Scientist: The target is dihydroneopterin aldolase from Chitinophagaceae.

Target sequence: MEAVMQIELQKIRLYGYHGFDAGEEIVGGEYEVNILTSYIPVDIVINKIEETIDYTVLLEVVKQRMERPTLLLETLATEIASEIIAKFSIVTAVEISIYKLHPPIENFQGSVGVTYKVKR

Starting binder sequence: NSELSEEEKEEFKEALAELVKMFKELAKKSGDKKAKRVYKTLKVYLKNMELGYPYSKRQLKAIVKAVEKELKKLKEILAQQ

The predicted pose of the binder on its target:
């Protein structure tokens, strides 16, 4: 039997200054980031941090990349996923979603975002 | 604990509306293209707040801070014209 372990960070709330429009670059906005990482555990008993994915490192990767203003959400998503893959050799898949919450879109009470999925 | 009371939300909307009104006039006087785009964004935020769109306390504070910072820049631009 082969198992897959998934480590998730959900509803990470960050403030950022991403976007193409000058208003968004200056005013900023609220973002939600969700990350799901997958790996194949080497044992059914996991007792050590190096046998899993340290979610505090995942969070730090997200926080640091989201601090740098970026034109496209797609760029944020792909670069964060790439860094996670580079940092964790055991990771077999990453799924990341990034939502701009309450964007300044006229008559729109919602969120806009991207989802990026990648396998090793 | 990031939520504002209904009274606090109303006070915030009124304060933001005054700042945006001042920003509109200074942006118009300056002719600054970037300031006009910022005003358009602020107007949408204010309209959405009037429609009851639920902004977090953090986002509301950040919007006001950004408006105040940009107002200062506009006043400096106008002082040099």

Colleague: All the structures and binding effects we discuss are computed, and none is measured.

Scientist: With the starting binder as our reference, would the Thr41Gln + Gln59Asn mutant be preferred for engaging the target?

Colleague: No, the reference is predicted to bind better. Its Thr41, in helix 2, hydrogen-bonds to target Asp21 and rests against Gly23 and Pro104, while its Gln59, in helix 3, lies against target Tyr15 and Glu30. The mutant cannot be placed reliably. Glutamine may be too long for threonine's niche, but either mutation could be responsible.

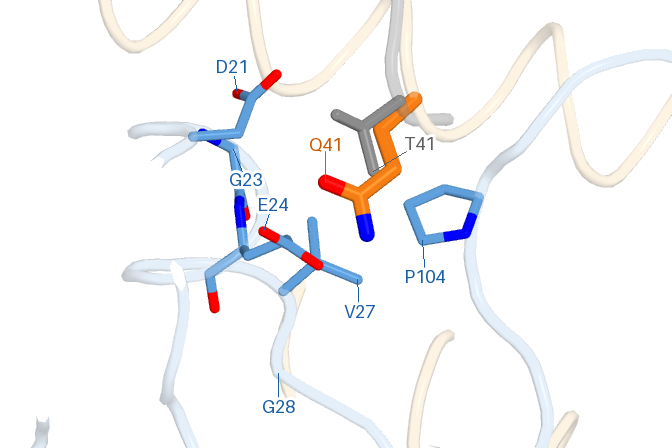
Thr41Gln near target Asp21, Gly23 and Pro104, with the old side chain gray, the new one orange and target residues blue. Only one of the repeated predictions is pictured each time, with dashes for its possible hydrogen bonds; the text goes by what most predictions agree on, which may be fewer bonds.

Scientist: What does Val44Ile + Tyr45Ile + Tyr55Met do to affinity?

Colleague: Nothing meaningful; predicted affinity holds steady. In helix 2, Ile44 keeps valine's contacts with target Pro104 and Ile105. Ile45 only grazes target Val27 and Pro104, which tyrosine covered, and loses the hydrogen bond to the Gly28 backbone. In the loop, Met55 lets go of target His102. The contacts don't explain why these losses are tolerated.

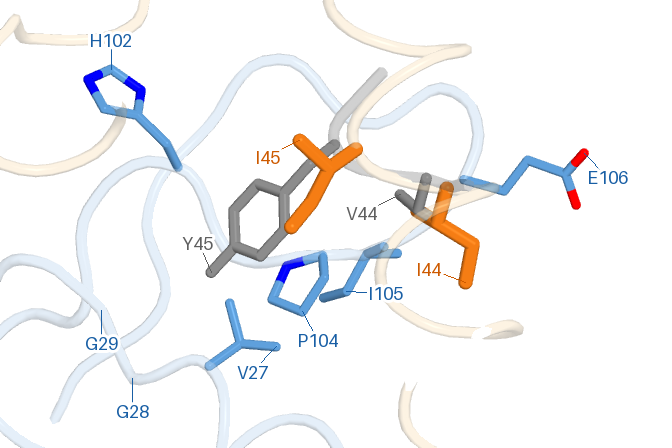
Val44Ile and Tyr45Ile with target Val27, Gly28, Pro104 and Ile105.

Scientist: Should I expect Gln59Ser to boost binding?

Colleague: Yes, a large boost is predicted, and this mutant becomes the reference. Serine still touches target Tyr15 and Glu30, and adds a hydrogen bond to Glu30. Binder Tyr55 gains one to the target's His102 backbone, although binder Arg58 loses its Leu14 contact and Glu30 salt bridge. A short hydroxyl side chain probably pairs with the carboxylate while letting the helix sit close.

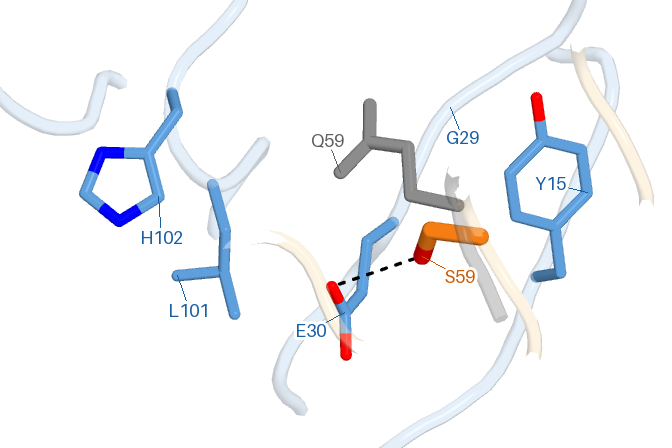
Gln59Ser beside target Tyr15, Glu30 and His102.

Scientist: If the reference acquires Ser59Leu, which way does binding move?

Colleague: Downward, in the prediction. Leucine touches target Glu30 and His102, but leaves Tyr15 and cannot hydrogen-bond to the carboxylate. Helix 2 also trades its contacts, with binder Leu42 and Tyr45 leaving target Val27 as new bonds form to His102, Ile105 and Glu106. That suggests a bulky, nonpolar group here shifts the whole binder.

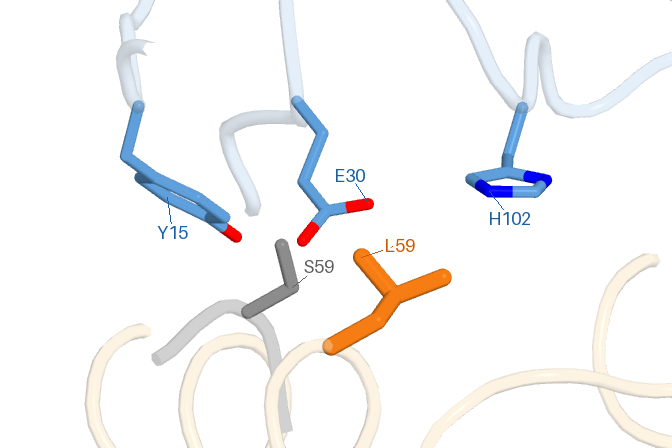
Ser59Leu among target Tyr15, Glu30 and His102.

Scientist: Good or bad for binding: Leu42Tyr + Ala62Ser?

Colleague: Very bad, by prediction. In the reference, Leu42 of helix 2 meets target Val27, and Ala62 of helix 3 meets target Tyr15. No dependable binding arrangement emerges for the mutant. Both mutations add size and a hydroxyl to nonpolar contacts, which could cause crowding, but their effects can't be separated.

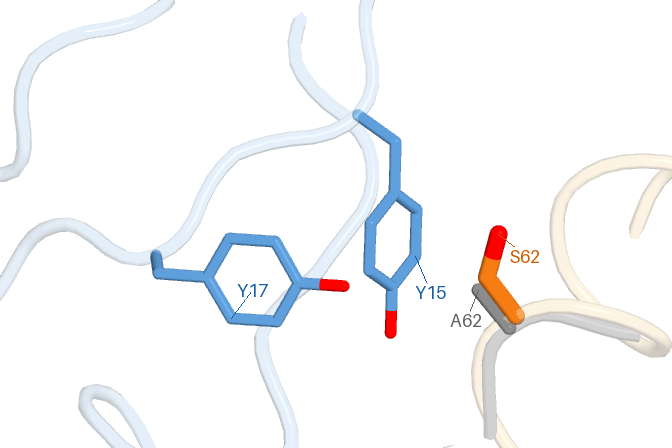
Ala62Ser near target Tyr15 and Tyr17, with the mutant laid onto the reference's pose.

Scientist: Would Arg58Lys be preferred over the reference?

Colleague: No, the reference is predicted to bind far better. Arg58, in helix 3, hydrogen-bonds to the backbone of target Arg13, whereas lysine finds no lasting partner. Binder Tyr55 also loses its bond to target His102, though binder Ile63 picks up Tyr15. Lysine keeps the charge but lacks arginine's reach and broad hydrogen-bonding group, which may account for part of the drop.

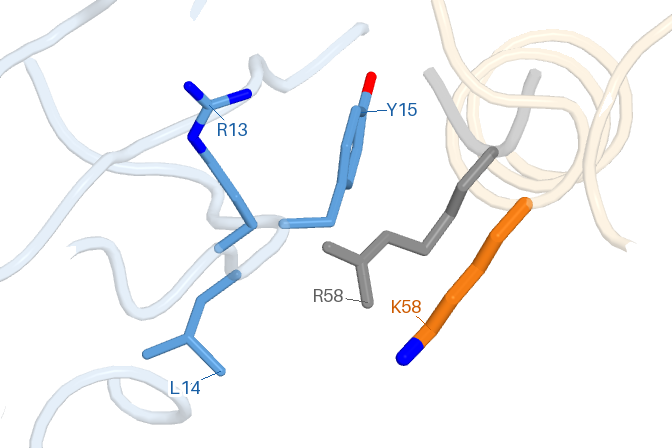
Arg58Lys beside target Arg13, Leu14 and Tyr15.

Scientist: What does Glu3Pro + Val44Ile + Tyr53Ile do to affinity?

Colleague: It raises predicted affinity, so all three enter the reference. Position 3, near the binder's N-terminus, has no stable target contact either way. Val44 touches only target Pro104 in the outgoing reference, while Ile44 also reaches Ile105 and Glu106. In the loop, Ile53 keeps target His102 but gives up tyrosine's contacts with Gln109. Isoleucine's extra carbon at 44 plausibly helps, but it also appeared in a neutral mutant, and nothing isolates it.

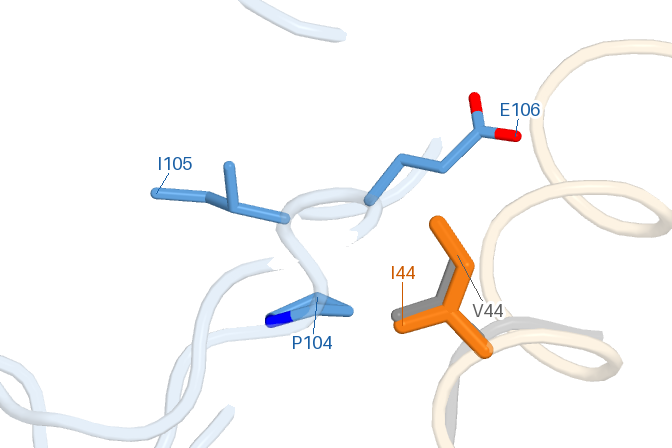
Val44Ile against target Pro104, Ile105 and Glu106.

Scientist: Should I expect Val38Thr + Tyr45Trp to boost binding?

Colleague: No, expect a steep decline. In helix 2, Val38 rests on target Ile26, while the more polar threonine meets Gly23 instead. Trp45 keeps target Val27, but loses Pro104 and bonds to the backbone of His102 instead of Gly28. Binder Arg37 also loses a salt bridge to target Asp21. New bonds to Ile105 and Glu106 recall the Ser59Leu mutant, suggesting a similar shift that either mutation might cause.

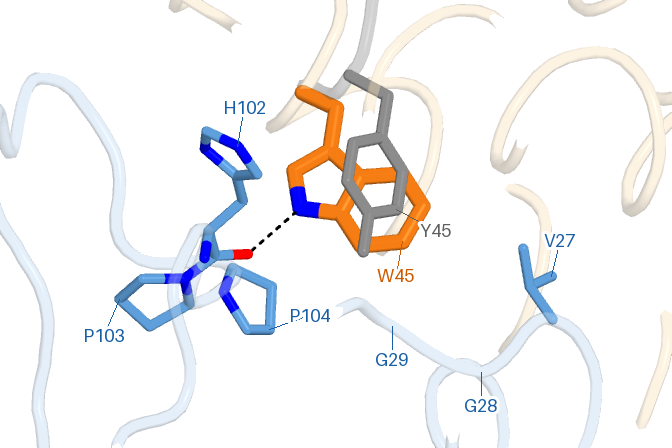
Tyr45Trp among target Val27, Gly28, His102 and Pro104.

Scientist: Suppose the reference takes on Arg37Ala + Lys47Tyr + Asn48Ile. Where does binding go?

Colleague: Most likely down, the prediction says. All three lie in helix 2. Ala37 retains contact with target Ala22 but cannot replace arginine's salt bridge to Asp21. Positions 47 and 48 only skim the target before and after, so their new hydrophobic groups gain little. Binder Ile53 and Tyr55 also lose interactions with target His102. Leaving Asp21 without that partner is one possible cost.

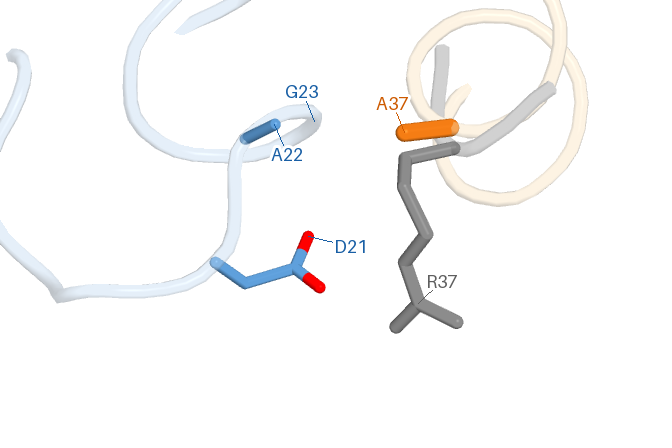
Arg37Ala near target Asp21, Ala22 and Gly23.

Scientist: Is Tyr45Ser + Leu51Gln good or bad for binding?

Colleague: It is predicted to be bad. Serine gives up all of tyrosine's contacts with target Val27, Pro104 and Gly28. At the end of helix 2, Gln51 hydrogen-bonds to target Gln109, which leucine only brushed, while binder Ile53 and Tyr55 lose interactions with His102. Since isoleucine at 45 was tolerated in another combination, lost hydrophobic bulk may matter more than the lost hydrogen bond.

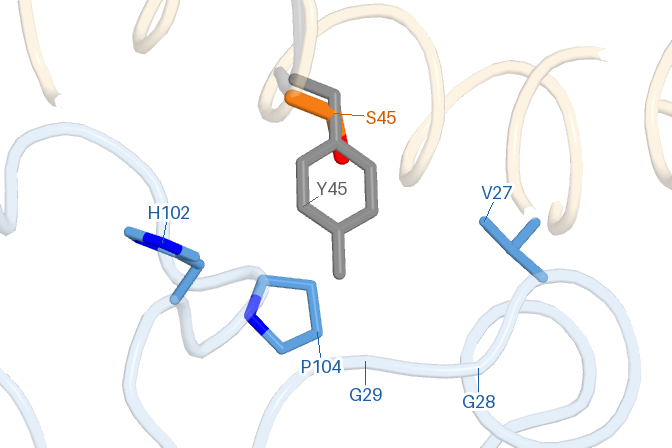
Tyr45Ser with target Val27, Gly28 and Pro104.

Scientist: Would a Ser56Val mutant engage the target better than the reference?

Colleague: No, its predicted binding is far weaker. Ser56, in the loop before helix 3, hydrogen-bonds to target Glu30. Valine has no hydroxyl and scarcely reaches Glu30 or His102. The changes spread to helix 2, where binder Arg37 switches from target Asp21 to Glu25, and binder Tyr45 leaves Val27. The serine's bond appears to help hold the whole binder in register.

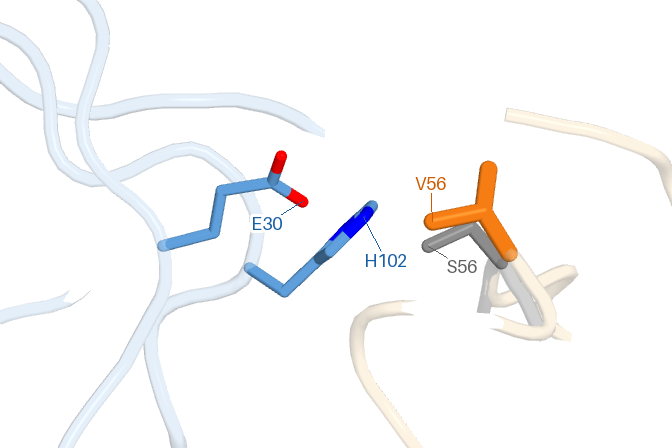
Ser56Val near target Glu30 and His102, with the old binder laid onto the new pose.

Scientist: What does Arg58Lys do to affinity in the present reference?

Colleague: Nothing meaningful this time; predicted affinity stays level. Here arginine bonds to the target's Arg13 backbone and forms a salt bridge with Glu30, and lysine keeps neither. The binder's Tyr55 bond survives now, but the contacts don't fully explain the contrast. Evidently arginine's value depends on the rest of the design.

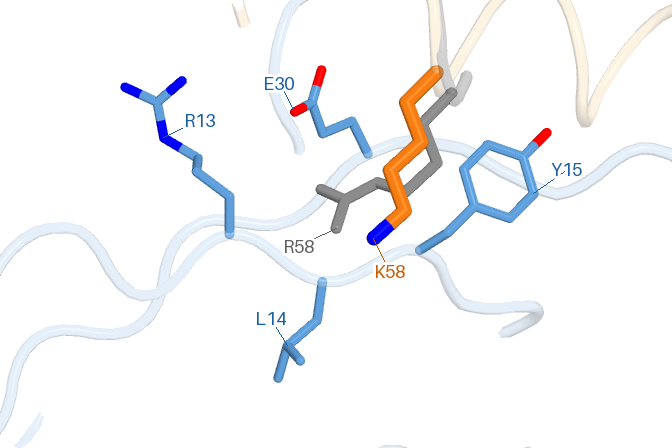
Arg58Lys with target Arg13, Leu14, Tyr15 and Glu30.

Scientist: Should I expect a boost from Arg37Ser + Arg58Met?

Colleague: Yes, a boost is predicted, and this becomes the reference. Ser37 replaces the salt bridge to target Asp21 with a hydrogen bond, and adds another to the Gly23 backbone. Met58 gives up arginine's polar bonds and lies across target Arg13, Leu14, Tyr15 and Glu30. Serine can satisfy Asp21 as alanine could not, and flexible, uncharged methionine may suit that strand surface. Either or both could supply the gain.

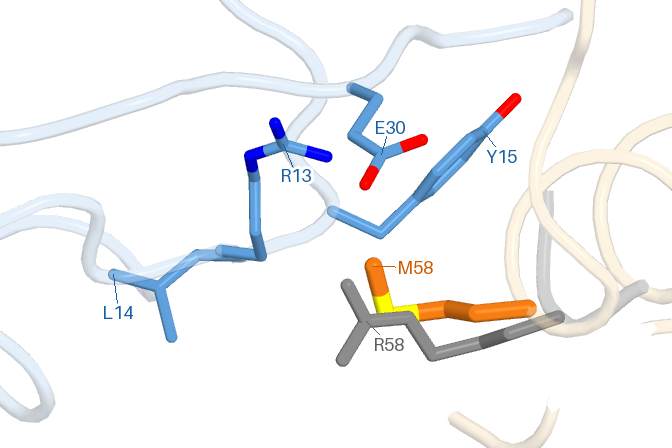
Arg58Met against target Arg13, Leu14, Tyr15 and Glu30.

Scientist: If we add Asn48Asp + Ile53Lys + Ile63Ala, which direction does binding take?

Colleague: Sharply downward, as modelled. Asp48 gains a hydrogen bond to target Gln109, and Lys53 bonds to the backbone of target Leu101 and Gly110 while keeping isoleucine's contacts. But in helix 3, Ala63 hardly reaches target Val27, which isoleucine covered. Binder Ser37 also loses both hydrogen bonds, and binder Tyr45 leaves target Pro104. The new peripheral bonds apparently cannot offset these losses, though no single mutation can be blamed.

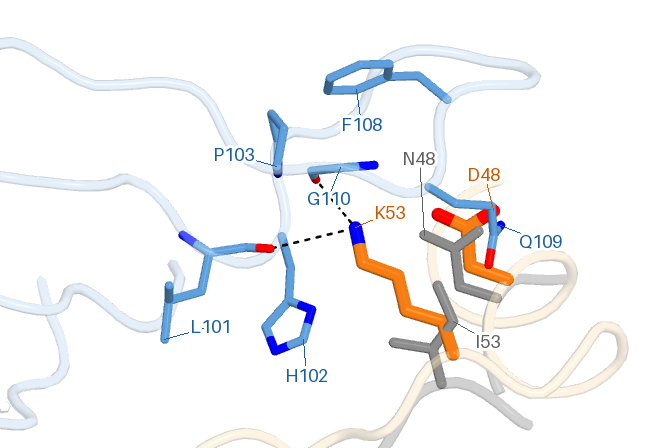
Ile53Lys and Asn48Asp near target Leu101, His102, Gln109 and Gly110.

Scientist: Good or bad for binding: Leu51Lys?

Colleague: Neither, according to the prediction, so the reference stays. Leucine and lysine both just brush target Gln109. This position seems exposed enough to take a charge without consequence.

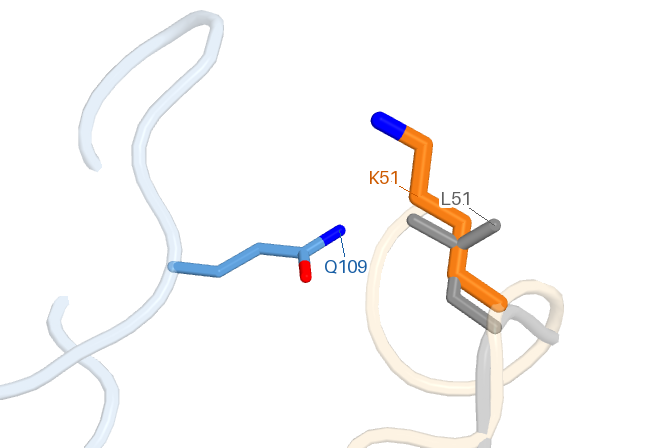
Leu51Lys beside target Gln109.

Scientist: Would Leu51Lys + Ala62Gly be preferred over the reference?

Colleague: No, neither is predicted to bind better. Lys51 now hydrogen-bonds to target Asn107. Gly62 loses most of alanine's contact with target Tyr15, but the backbone of binder Ile63 bonds to that tyrosine. Binder Ser37 loses its two hydrogen bonds as well. Gains and losses may simply cancel.

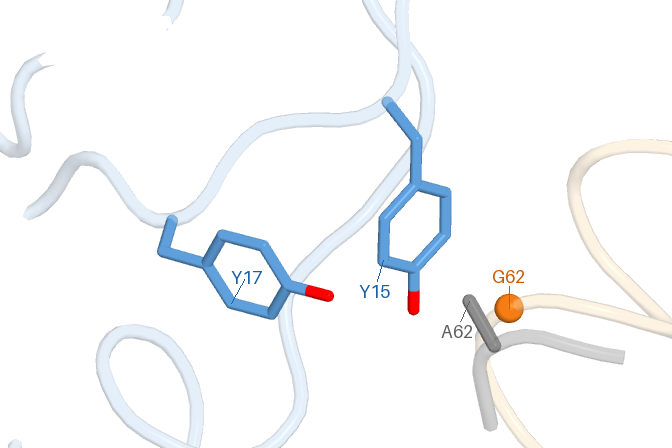
Ala62Gly near target Tyr15 and Tyr17.

Scientist: Which design comes out best overall?

Colleague: The one carrying Glu3Pro + Arg37Ser + Val44Ile + Tyr53Ile + Arg58Met + Gln59Ser. It is predicted to bind far better than the starting binder, with a confidently modelled interface.

Its sequence is: NSPLSEEEKEEFKEALAELVKMFKELAKKSGDKKAKSVYKTLKIYLKNMELGIPYSKMSLKAIVKAVEKELKKLKEILAQQ

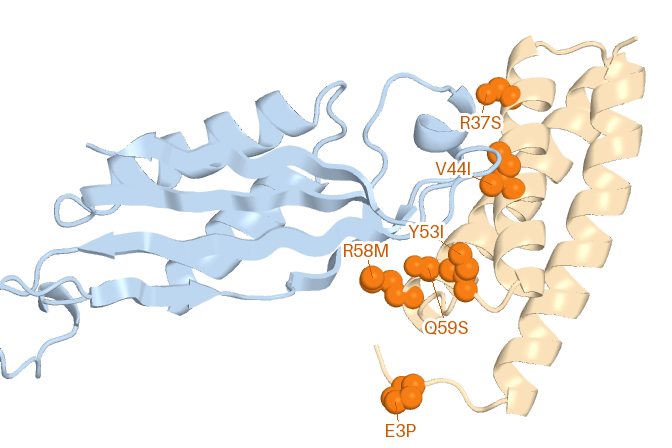
The final complex, with the target pale blue, the binder pale orange and side chains that differ from the start as orange spheres.

Scientist: So what does this target want from a binder?

Colleague: Most clearly, the predictions favor small hydrogen-bond donors facing target Glu30. Binder Ser56 and Ser59 each have support from single mutations.

They also favor nonpolar cover for target Ile26 and Val27, from binder Val38, Leu42, Tyr45 and Ile63, and for the Pro104 loop, from binder Thr41, Ile44 and Tyr45. Binder Ile53 and Tyr55 flank target His102, and Ala62 fits against Tyr15. A polar partner for target Asp21 at binder position 37 and methionine at 58 complete the interface. These preferences rest mostly on combined mutations, so they are less certain.

The predictions argue against hydrophobic replacements at 56 and 59 and, more tentatively, against enlarging 41, 42 or 45 and cutting 45 or 63 down to a small residue. Lysine at 58 is neutral at best. Extra hydrogen bonds at the rim, around target Asn107 and Gln109, bring no predicted gain in these mutants, so keep the central contacts intact first.